# Mutating a minibinder against a ribosomal-protein-alanine N-acetyltransferase

The binder covers a patch of helix, strands and loops on the ribosomal-protein-alanine N-acetyltransferase of Eubacteriales. This surface mixes hydrophobic and aromatic side chains with charged groups and exposed backbone.

Target sequence: MQMNIQTDRLQLRVLHPNEADKVLNFYAQNKENFEPWEPERDINFYTLSYQRLSLSIEYNLMQQSKLLRYWAFLRNDPHTIIGSVNFYNIVKGSYYTCQIGYKFDHRYLGQGYAIEGIREALKSLFTDYEIHRIEANIMPSNLRSIHLARKLGFQYEGLAISSIKINHKWEDHARYAYINHEMQ

Starting binder: MSEKEEEEKLIEEFRKLYRKVNKAYEKVQEAADKGDDEKLDEAKKYFNEQYKKMDDVREKYKKRFGRPI

This is the structural model for those sequences.
Amino acid sequence: MQMNIQTDRLQLRVLHPNEADKVLNFYAQNKENFEPWEPERDINFYTLSYQRLSLSIEYNLMQQSKLLRYWAFLRNDPHTIIGSVNFYNIVKGSYYTCQIGYKFDHRYLGQGYAIEGIREALKSLFTDYEIHRIEANIMPSNLRSIHLARKLGFQYEGLAISSIKINHKWEDHARYAYINHEMQ
Amino acid sequence: MSEKEEEEKLIEEFRKLYRKVNKAYEKVQEAADKGDDEKLDEAKKYFNEQYKKMDDVREKYKKRFGRPI
């Protein structure tokens, strides 16, 4: 895996556990903007020790090619995370699939950072991982995330009924897929 | 109407609404892509109306049969 990749305006980094304070700040400052769309978080989620452990676990999974998570920074600001791109549930064999999640700091929306960062993260994934199909599952009311998926070239496949539990309710999700035509 | 006939009717109604919801959602996505705020509002309203109908059938089934459709 590539530990550090760059775009015109961004640096995308795999983080070590010693940077957990940056991750904690990112989640804390965006709590109200992220939680409506995501599974219920652990009671300890907003602690330094939880984020440090999570980064350590994720690093071990990335070493096994079971996960890839990039944290986005402005190139001239190595201290503030502005977004995250995560490829997870990586399955090989006859599937060669994964899922994508992305979230960006609300203060940095509407400036093209998300599409810029996600495109470069996708290139890195296809370079180092054997992936044919990427799935995105997005609540239908999350139109910002839907618009971004479509702009990235993901195709709508239908409404996945009661597919992910969000805030104690099984919510339907719009399923999107990206097919890697370079992998035959 | 028998219990089996009632269940089959609800399942068929759900399937019809599911197709309508998917078509309506495609219109929302098209309007969002074009940046046409008036068409987006109209498409969202229609989508939400069809989604509510589908959800009502889903809840009616669960209440009647004690299991998700």
């Amino acid at each position: 895996m590539q530990m550090n990749i760059q775009t015109d305006r961004l640096q995308l980094r795999v983080l070590h556990p010693n940077e957990a304070d940056k991750v904690l700040n990112f989640y804390a400052q965006n709590k109200e903007n992220f939680e409506p769309w995501e599974p219920e978080r652990d009671i300890n989620f907003y602690t330094l020790s939880y984020q440090r452990l999570s980064l350590s676990i994720e690093y071990n999974l990335m070493q096994q090619s079971k996960l890839l998570r990039y944290w986005a920074f402005l190139r001239n600001d190595p201290h503030t995370i502005i977004g995250s791109v995560n490829f997870y549930n990586i399955v090989k064999g006859s599937y060669y699939t994964c899922q994508i999640g992305y979230k960006f700091d609300h203060r940095y929306l509407g400036q093209g950072y998300a599409i810029e960062g996600i495109r470069e993260a996708l290139k890195s994934l296809f370079t180092d991982y054997e992936i044919h199909r990427i799935e995105a599952n997005i609540m239908p009311s999350n139109l910002r995330s839907i618009h971004l998926a479509r702009k990235l070239g993901f195709q709508y496949e239908g409404l996945a009924i009661s597919s992910i539990k969000i805030n104690h309710k099984w919510e339907d999700h719009a399923r999107y897929a990206y097919i890697n035509h370079e992998m035959q | 109407m028998s219990e089996k006939e009632e269940e089959e009717k609800l399942i068929e109604e759900f399937r019809k609404l599911y197709r309508k919801v998917n078509k309506a959602y495609e219109k929302v996505q098209e309007a969002a892509d074009k940046g046409d705020d008036e068409k987006l509002d109209e498409a969202k309203k229609y989508f939400n109306e069809q989604y509510k109908k589908m959800d009502d059938v889903r809840e009616k089934y669960k209440k009647r049969f004690g299991r998700p459709i």

The binder has 69 residues and meets the target with two helices. Every mutation is in the binder, and residues numbered 140 or higher belong to the target. Nothing is measured in a lab: the structures are computed, and each outcome is judged from the modelled interface. Each variant is compared with the parent, the best design so far.

## Tyrosine 25 to histidine, alanine 32 to leucine

Problem: What happens when helix 1 gets a smaller ring at 25 and a larger side chain at 32?

Solution: The pair is predicted to be strongly beneficial and becomes the parent. Tyr25 packs on the target's Pro140, Ile146 and Tyr156 and hydrogen-bonds to the Pro140 backbone. His25 keeps the Tyr156 contact and hydrogen-bonds to Tyr176 instead. Leu32 rests against the target's His147, which alanine only grazes. Either the new bond or the fuller packing could explain the gain.

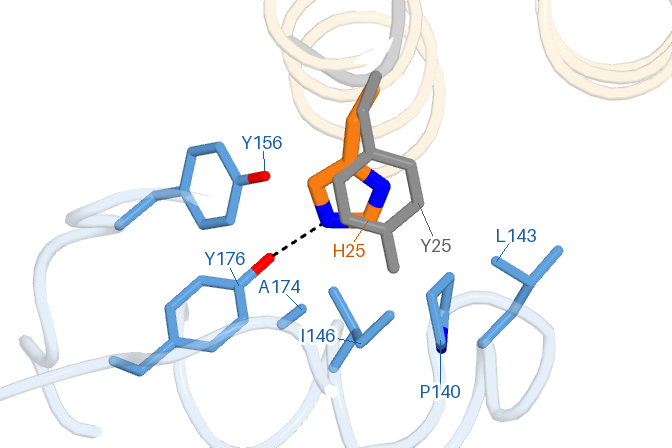
Tyrosine 25 to histidine, with the old side chain gray, the new one orange, and target residues including Pro140, Tyr156 and Tyr176 blue. In every panel, a dashed line is a polar contact in that particular model; the text counts only contacts that most of the models share.

## Glutamate 26 to isoleucine, asparagine 48 to aspartate

Problem: How does the binder fare with a charge removed from helix 1 and one added to helix 2?

Solution: This variant is predicted to be beneficial, and both mutations carry forward. Ile26 lies against the target's Tyr156 as glutamate does, and a hydrocarbon plausibly suits that ring better. His25 and Leu32 also gain contact with Ile146. Position 48 makes no lasting target contact either way, though its share of the effect is untested.

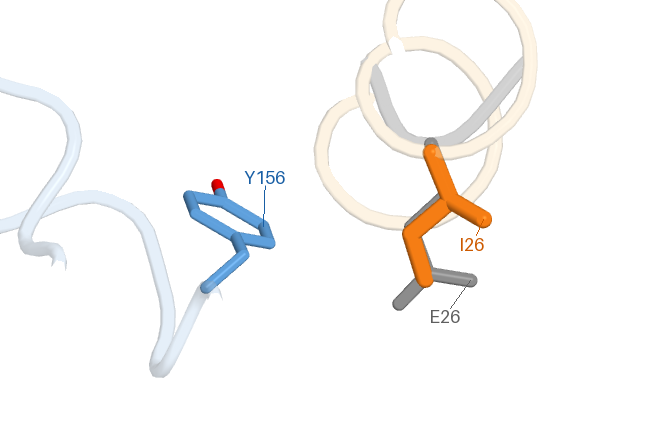
Glutamate 26 to isoleucine beside the target's Tyr156.

## Asparagine 22 to isoleucine, histidine 25 to arginine

Problem: What follows from replacing these two polar residues in helix 1?

Solution: The mutations are predicted to be strongly deleterious, and the variant has no reliable placement on the target. The parent's Asn22 hydrogen-bonds to the target's Tyr156 and Leu159 backbone, which an isoleucine side chain cannot do. Long, charged arginine may also fit poorly where His25 meets Ile146, Tyr156 and Tyr176.

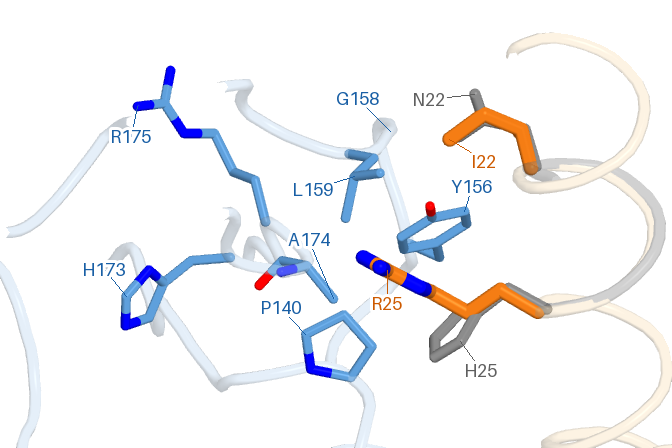
Asparagine 22 to isoleucine and histidine 25 to arginine, laid onto the parent's pose near the target's Tyr156 and Leu159.

## Histidine 25 to tryptophan, phenylalanine 47 to valine

Problem: What if helix 1 gains bulk while helix 2 loses some?

Solution: A strongly deleterious effect is predicted, and the binder's position becomes uncertain. Tryptophan may be unable to reproduce the His25 bond to the target's Tyr176, while valine may fall short of Pro140, which Phe47 covers. Either could be responsible.

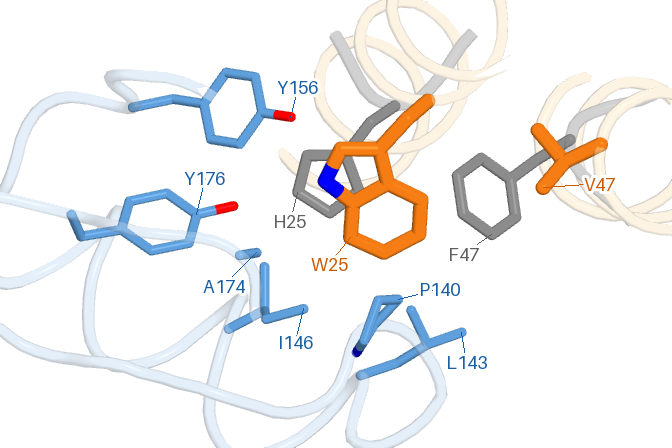
Histidine 25 to tryptophan and phenylalanine 47 to valine, with target residues including Pro140, Tyr156 and Tyr176.

## Glutamine 29 to glutamate, lysine 44 to aspartate

Problem: How does a new acidic residue in each helix affect the design?

Solution: The pair is predicted to be strongly deleterious. The binder adopts a different pose, in which Glu29 forms a salt bridge with the target's Arg150 but lacks glutamine's packing on Tyr156 and Tyr176. Asp44 bonds to His147 and pairs with Lys151, whereas Lys44 rests on Leu143. The new charge pairs apparently do not make up for the original fit.

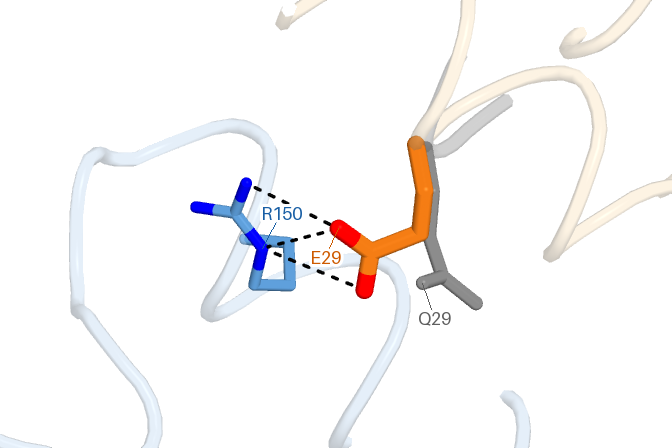
Glutamine 29 to glutamate near the target's Arg150, with the parent laid onto the variant's pose.

## Phenylalanine 14 to leucine, arginine 58 to asparagine

Problem: What do smaller side chains at 14, in helix 1, and 58, in helix 2, do?

Solution: Together they are predicted to be strongly deleterious, leaving no trustworthy pose. In the parent, Phe14 packs on the target's Ile161 and Arg58 forms a salt bridge with Asp172. Leucine offers less surface and asparagine has no charge, so both holds on this loop region may weaken.

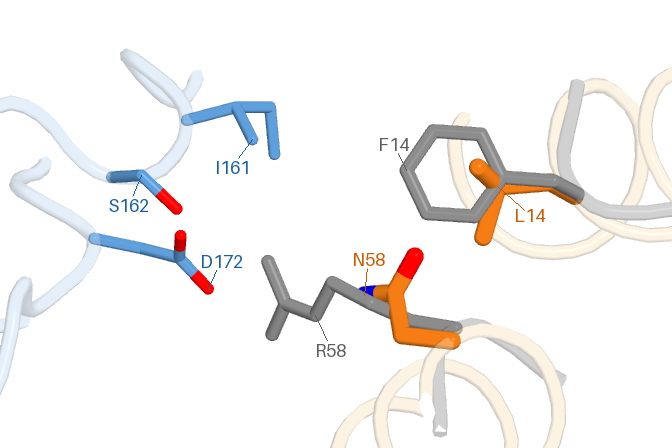
Phenylalanine 14 to leucine and arginine 58 to asparagine, laid onto the parent's pose near the target's Ile161, Ser162 and Asp172.

## Tyrosine 18 to phenylalanine

Problem: What is the effect of removing one hydroxyl from helix 1?

Solution: The mutation is predicted to be deleterious. Phe18 still packs on the target's Leu159 and Ile161 but loses tyrosine's hydrogen bond to the Leu159 backbone, and Leu32 loses contact with Ile146. As the only chemical difference, the hydroxyl appears to help hold the helix against the strand.

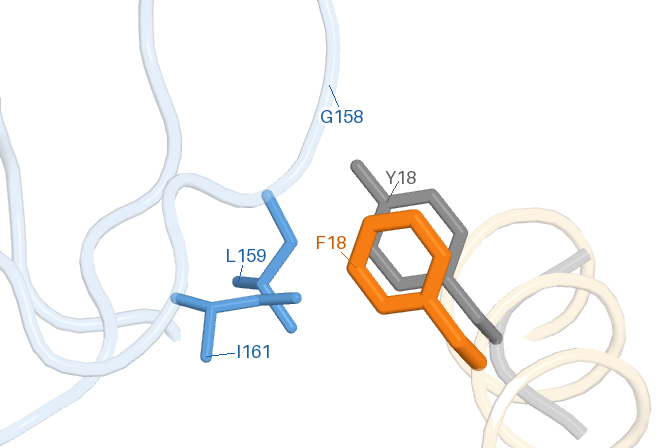
Tyrosine 18 to phenylalanine beside the target's Gly158, Leu159 and Ile161.

## Glutamine 29 to isoleucine

Problem: How does a branched hydrocarbon compare with an amide here in helix 1?

Solution: Isoleucine is predicted to be beneficial, and this variant becomes the parent. Ile29 gives up glutamine's hydrogen bond to the target's Arg150 but still packs on Arg150, Tyr156 and Tyr176. His25 loses its Ile146 contact. Two aromatic rings and an arginine's hydrocarbon stem probably make a site that rewards nonpolar packing more than that bond.

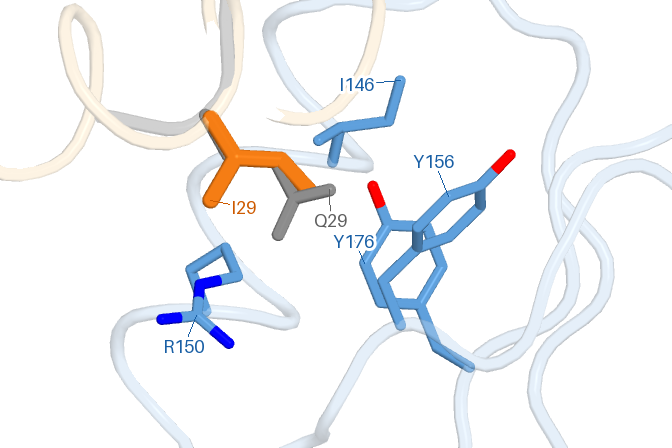
Glutamine 29 to isoleucine among the target's Ile146, Arg150, Tyr156 and Tyr176.

## Tyrosine 18 to isoleucine, tyrosine 51 to leucine

Problem: What happens when a tyrosine in each helix turns aliphatic?

Solution: The prediction is strongly deleterious. Ile18 keeps contact with the target's Ile161 but loses the packing and hydrogen bond at Leu159. Leu51 only brushes Pro140, whereas Tyr51 packs on and hydrogen-bonds to Asp172. The binder's Met54 now meets Leu159, but the Leu32 backbone loses a bond to His147. Both tyrosines offer reach and a hydroxyl, which their replacements lack.

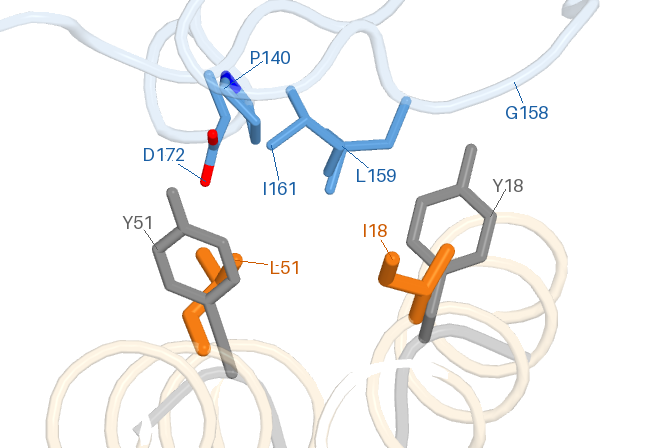
Tyrosine 18 to isoleucine and tyrosine 51 to leucine, with target residues including Leu159, Ile161 and Asp172.

## Phenylalanine 47 to tyrosine, arginine 58 to lysine

Problem: How does helix 2 respond to two conservative mutations?

Solution: The combination is predicted to be strongly deleterious. Tyr47 covers the target's Pro140 as phenylalanine does. Lys58, however, makes only glancing contact with Ile161, Ser162 and Asp172. The missing salt bridge to Asp172 is a likely contributor.

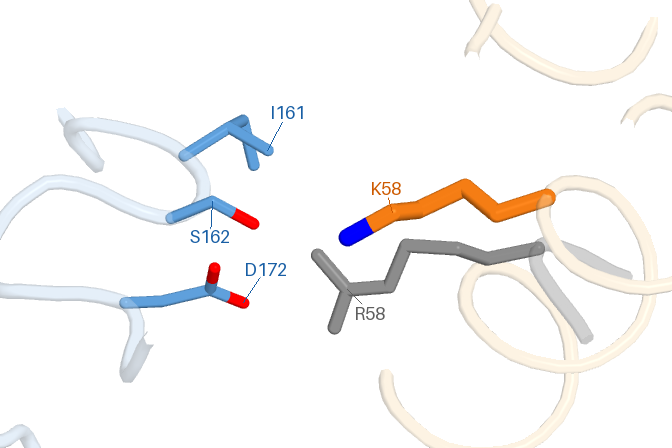
Arginine 58 to lysine near the target's Ile161, Ser162 and Asp172.

## Asparagine 22 to histidine, aspartate 33 to glutamate

Problem: What comes of enlarging two polar residues in helix 1?

Solution: This variant is predicted to be strongly deleterious. His22 leans on the target's Tyr156 but makes neither of asparagine's hydrogen bonds. Glu33 preserves aspartate's salt bridge with Arg150 and adds packing. His25 regains Ile146, while Leu32 loses that contact and its backbone bond to His147. The contacts point toward position 22, without isolating it.

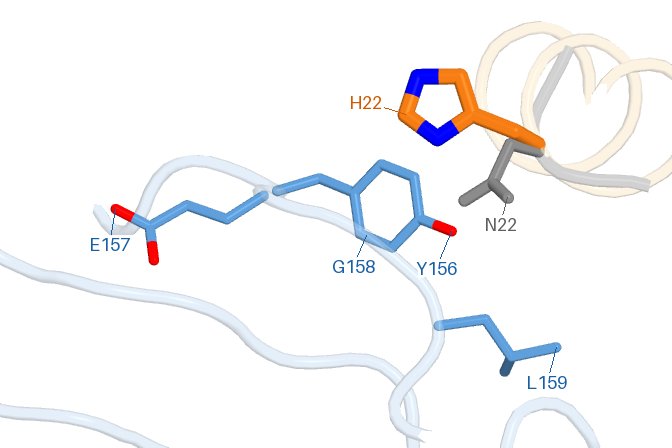
Asparagine 22 to histidine beside the target's Tyr156, Glu157, Gly158 and Leu159.

## Glutamate 3 to lysine, arginine 58 to lysine

Problem: What if lysine appears both early in helix 1 and at 58 in helix 2?

Solution: The effect is predicted to be deleterious. Position 3 has no persistent target contact before or after, and here Lys58 keeps the salt bridge with the target's Asp172, so the contacts do not explain the decline. Arginine's broad guanidinium group may hold a carboxylate more securely, but the charge reversal at 3 could also matter.

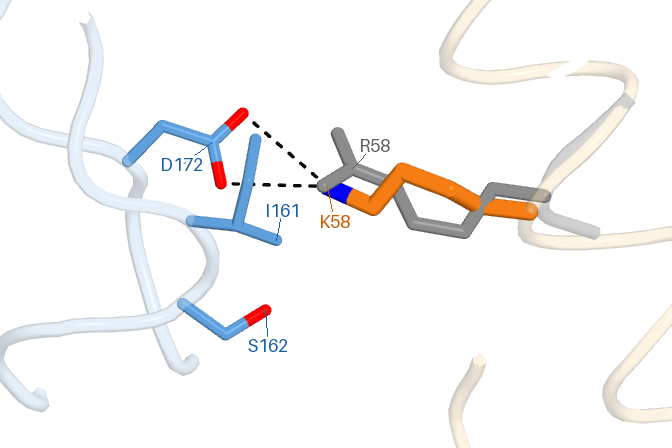
Arginine 58 to lysine, with the target's Ile161, Ser162 and Asp172.

## Asparagine 22 to phenylalanine, histidine 25 to glycine

Problem: What results when helix 1 gains a ring at 22 and loses one at 25?

Solution: The exchange is predicted to be strongly deleterious, with no dependable binding arrangement. It removes the side chains that hydrogen-bond to the target's Tyr156, Leu159 and Tyr176. Glycine may also destabilize the helix.

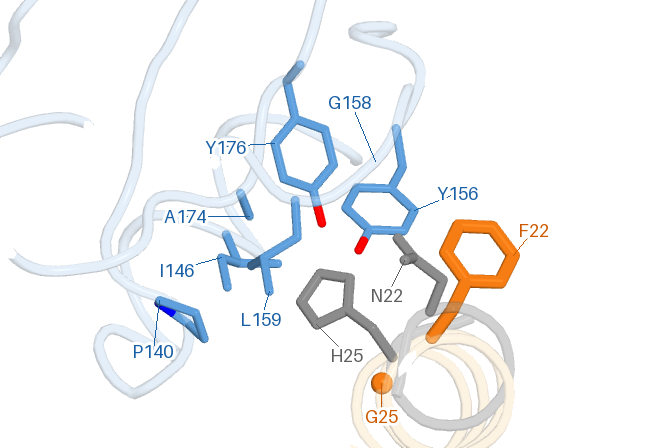
Asparagine 22 to phenylalanine and histidine 25 to glycine, with target residues including Tyr156, Leu159 and Tyr176.

## Phenylalanine 47 to tyrosine

Problem: What does this helix 2 mutation do on its own?

Solution: It is predicted to be neutral, and the parent stays. Either ring packs on the target's Pro140, and the hydroxyl finds no bonding partner on the target. Ile26 loses its Tyr156 contact at no evident cost. The earlier decline with Tyr47 and Lys58 therefore probably comes from the lysine or the combination.

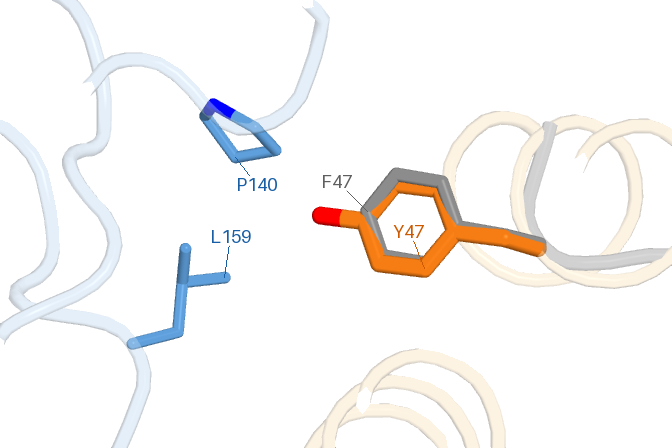
Phenylalanine 47 to tyrosine near the target's Pro140 and Leu159.

## Asparagine 22 to phenylalanine, isoleucine 26 to phenylalanine

Problem: How do two aromatic rings, one turn apart in helix 1, perform?

Solution: They are predicted to be strongly deleterious. Phe26 packs on the target's Tyr156 as isoleucine does. Phe22 lies against Tyr156 and Gly158, but asparagine's bonds to Tyr156 and Leu159 are gone. Packing seems a poor substitute for them, although crowding by the two rings is also possible.

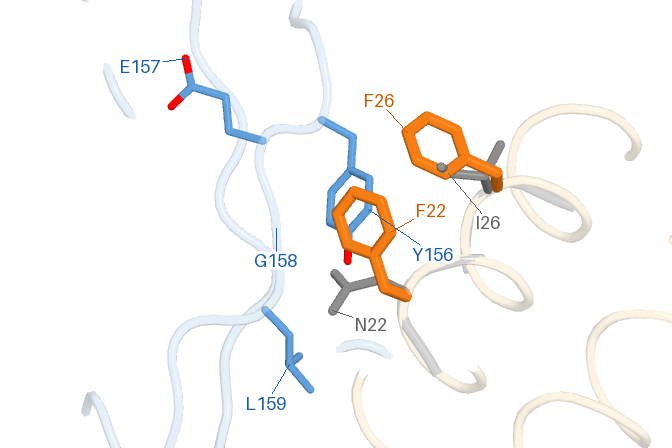
Asparagine 22 and isoleucine 26, each to phenylalanine, beside the target's Tyr156, Glu157, Gly158 and Leu159.

## What this target wants from a binder

The best design carries His25, Ile26, Ile29, Leu32 and Asp48. It is predicted to be a large improvement on the start, with a confidently modelled interface.

Final binder: MSEKEEEEKLIEEFRKLYRKVNKAHIKVIEALDKGDDEKLDEAKKYFDEQYKKMDDVREKYKKRFGRPI

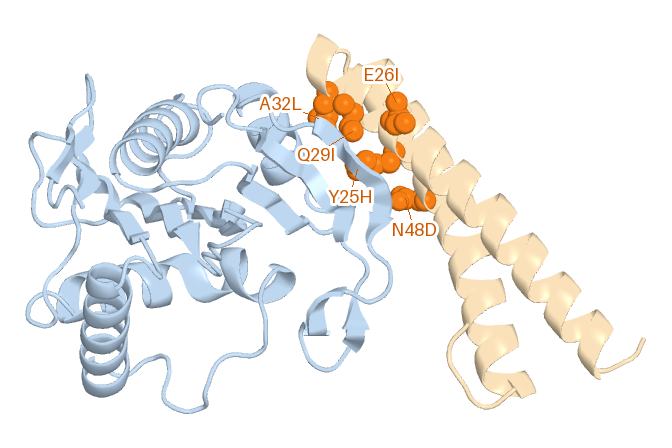
The final complex, with the target pale blue, the binder pale orange, and side chains that differ from the start as orange spheres.

Around the target's Tyr156, Tyr176 and neighboring helix, the predictions favor aliphatic packing from the binder's Ile26, Ile29 and Leu32, with His25 bonding to Tyr176 and Asp33 pairing with Arg150. Of these, only the benefit of Ile29 is isolated.

Along the target's Leu159 backbone, they favor well-placed hydrogen bonds from Tyr18 and Asn22. At its loops, they favor Phe14 on Ile161, phenylalanine or tyrosine at 47 on Pro140, and Tyr51 and Arg58 at Asp172. Lys44 adds packing on Leu143.

The predictions argue against removing the hydroxyl at 18. They also discourage replacing Asn22, His25 or Arg58, or putting acids at 29 and 44, although that evidence comes entirely from paired mutations.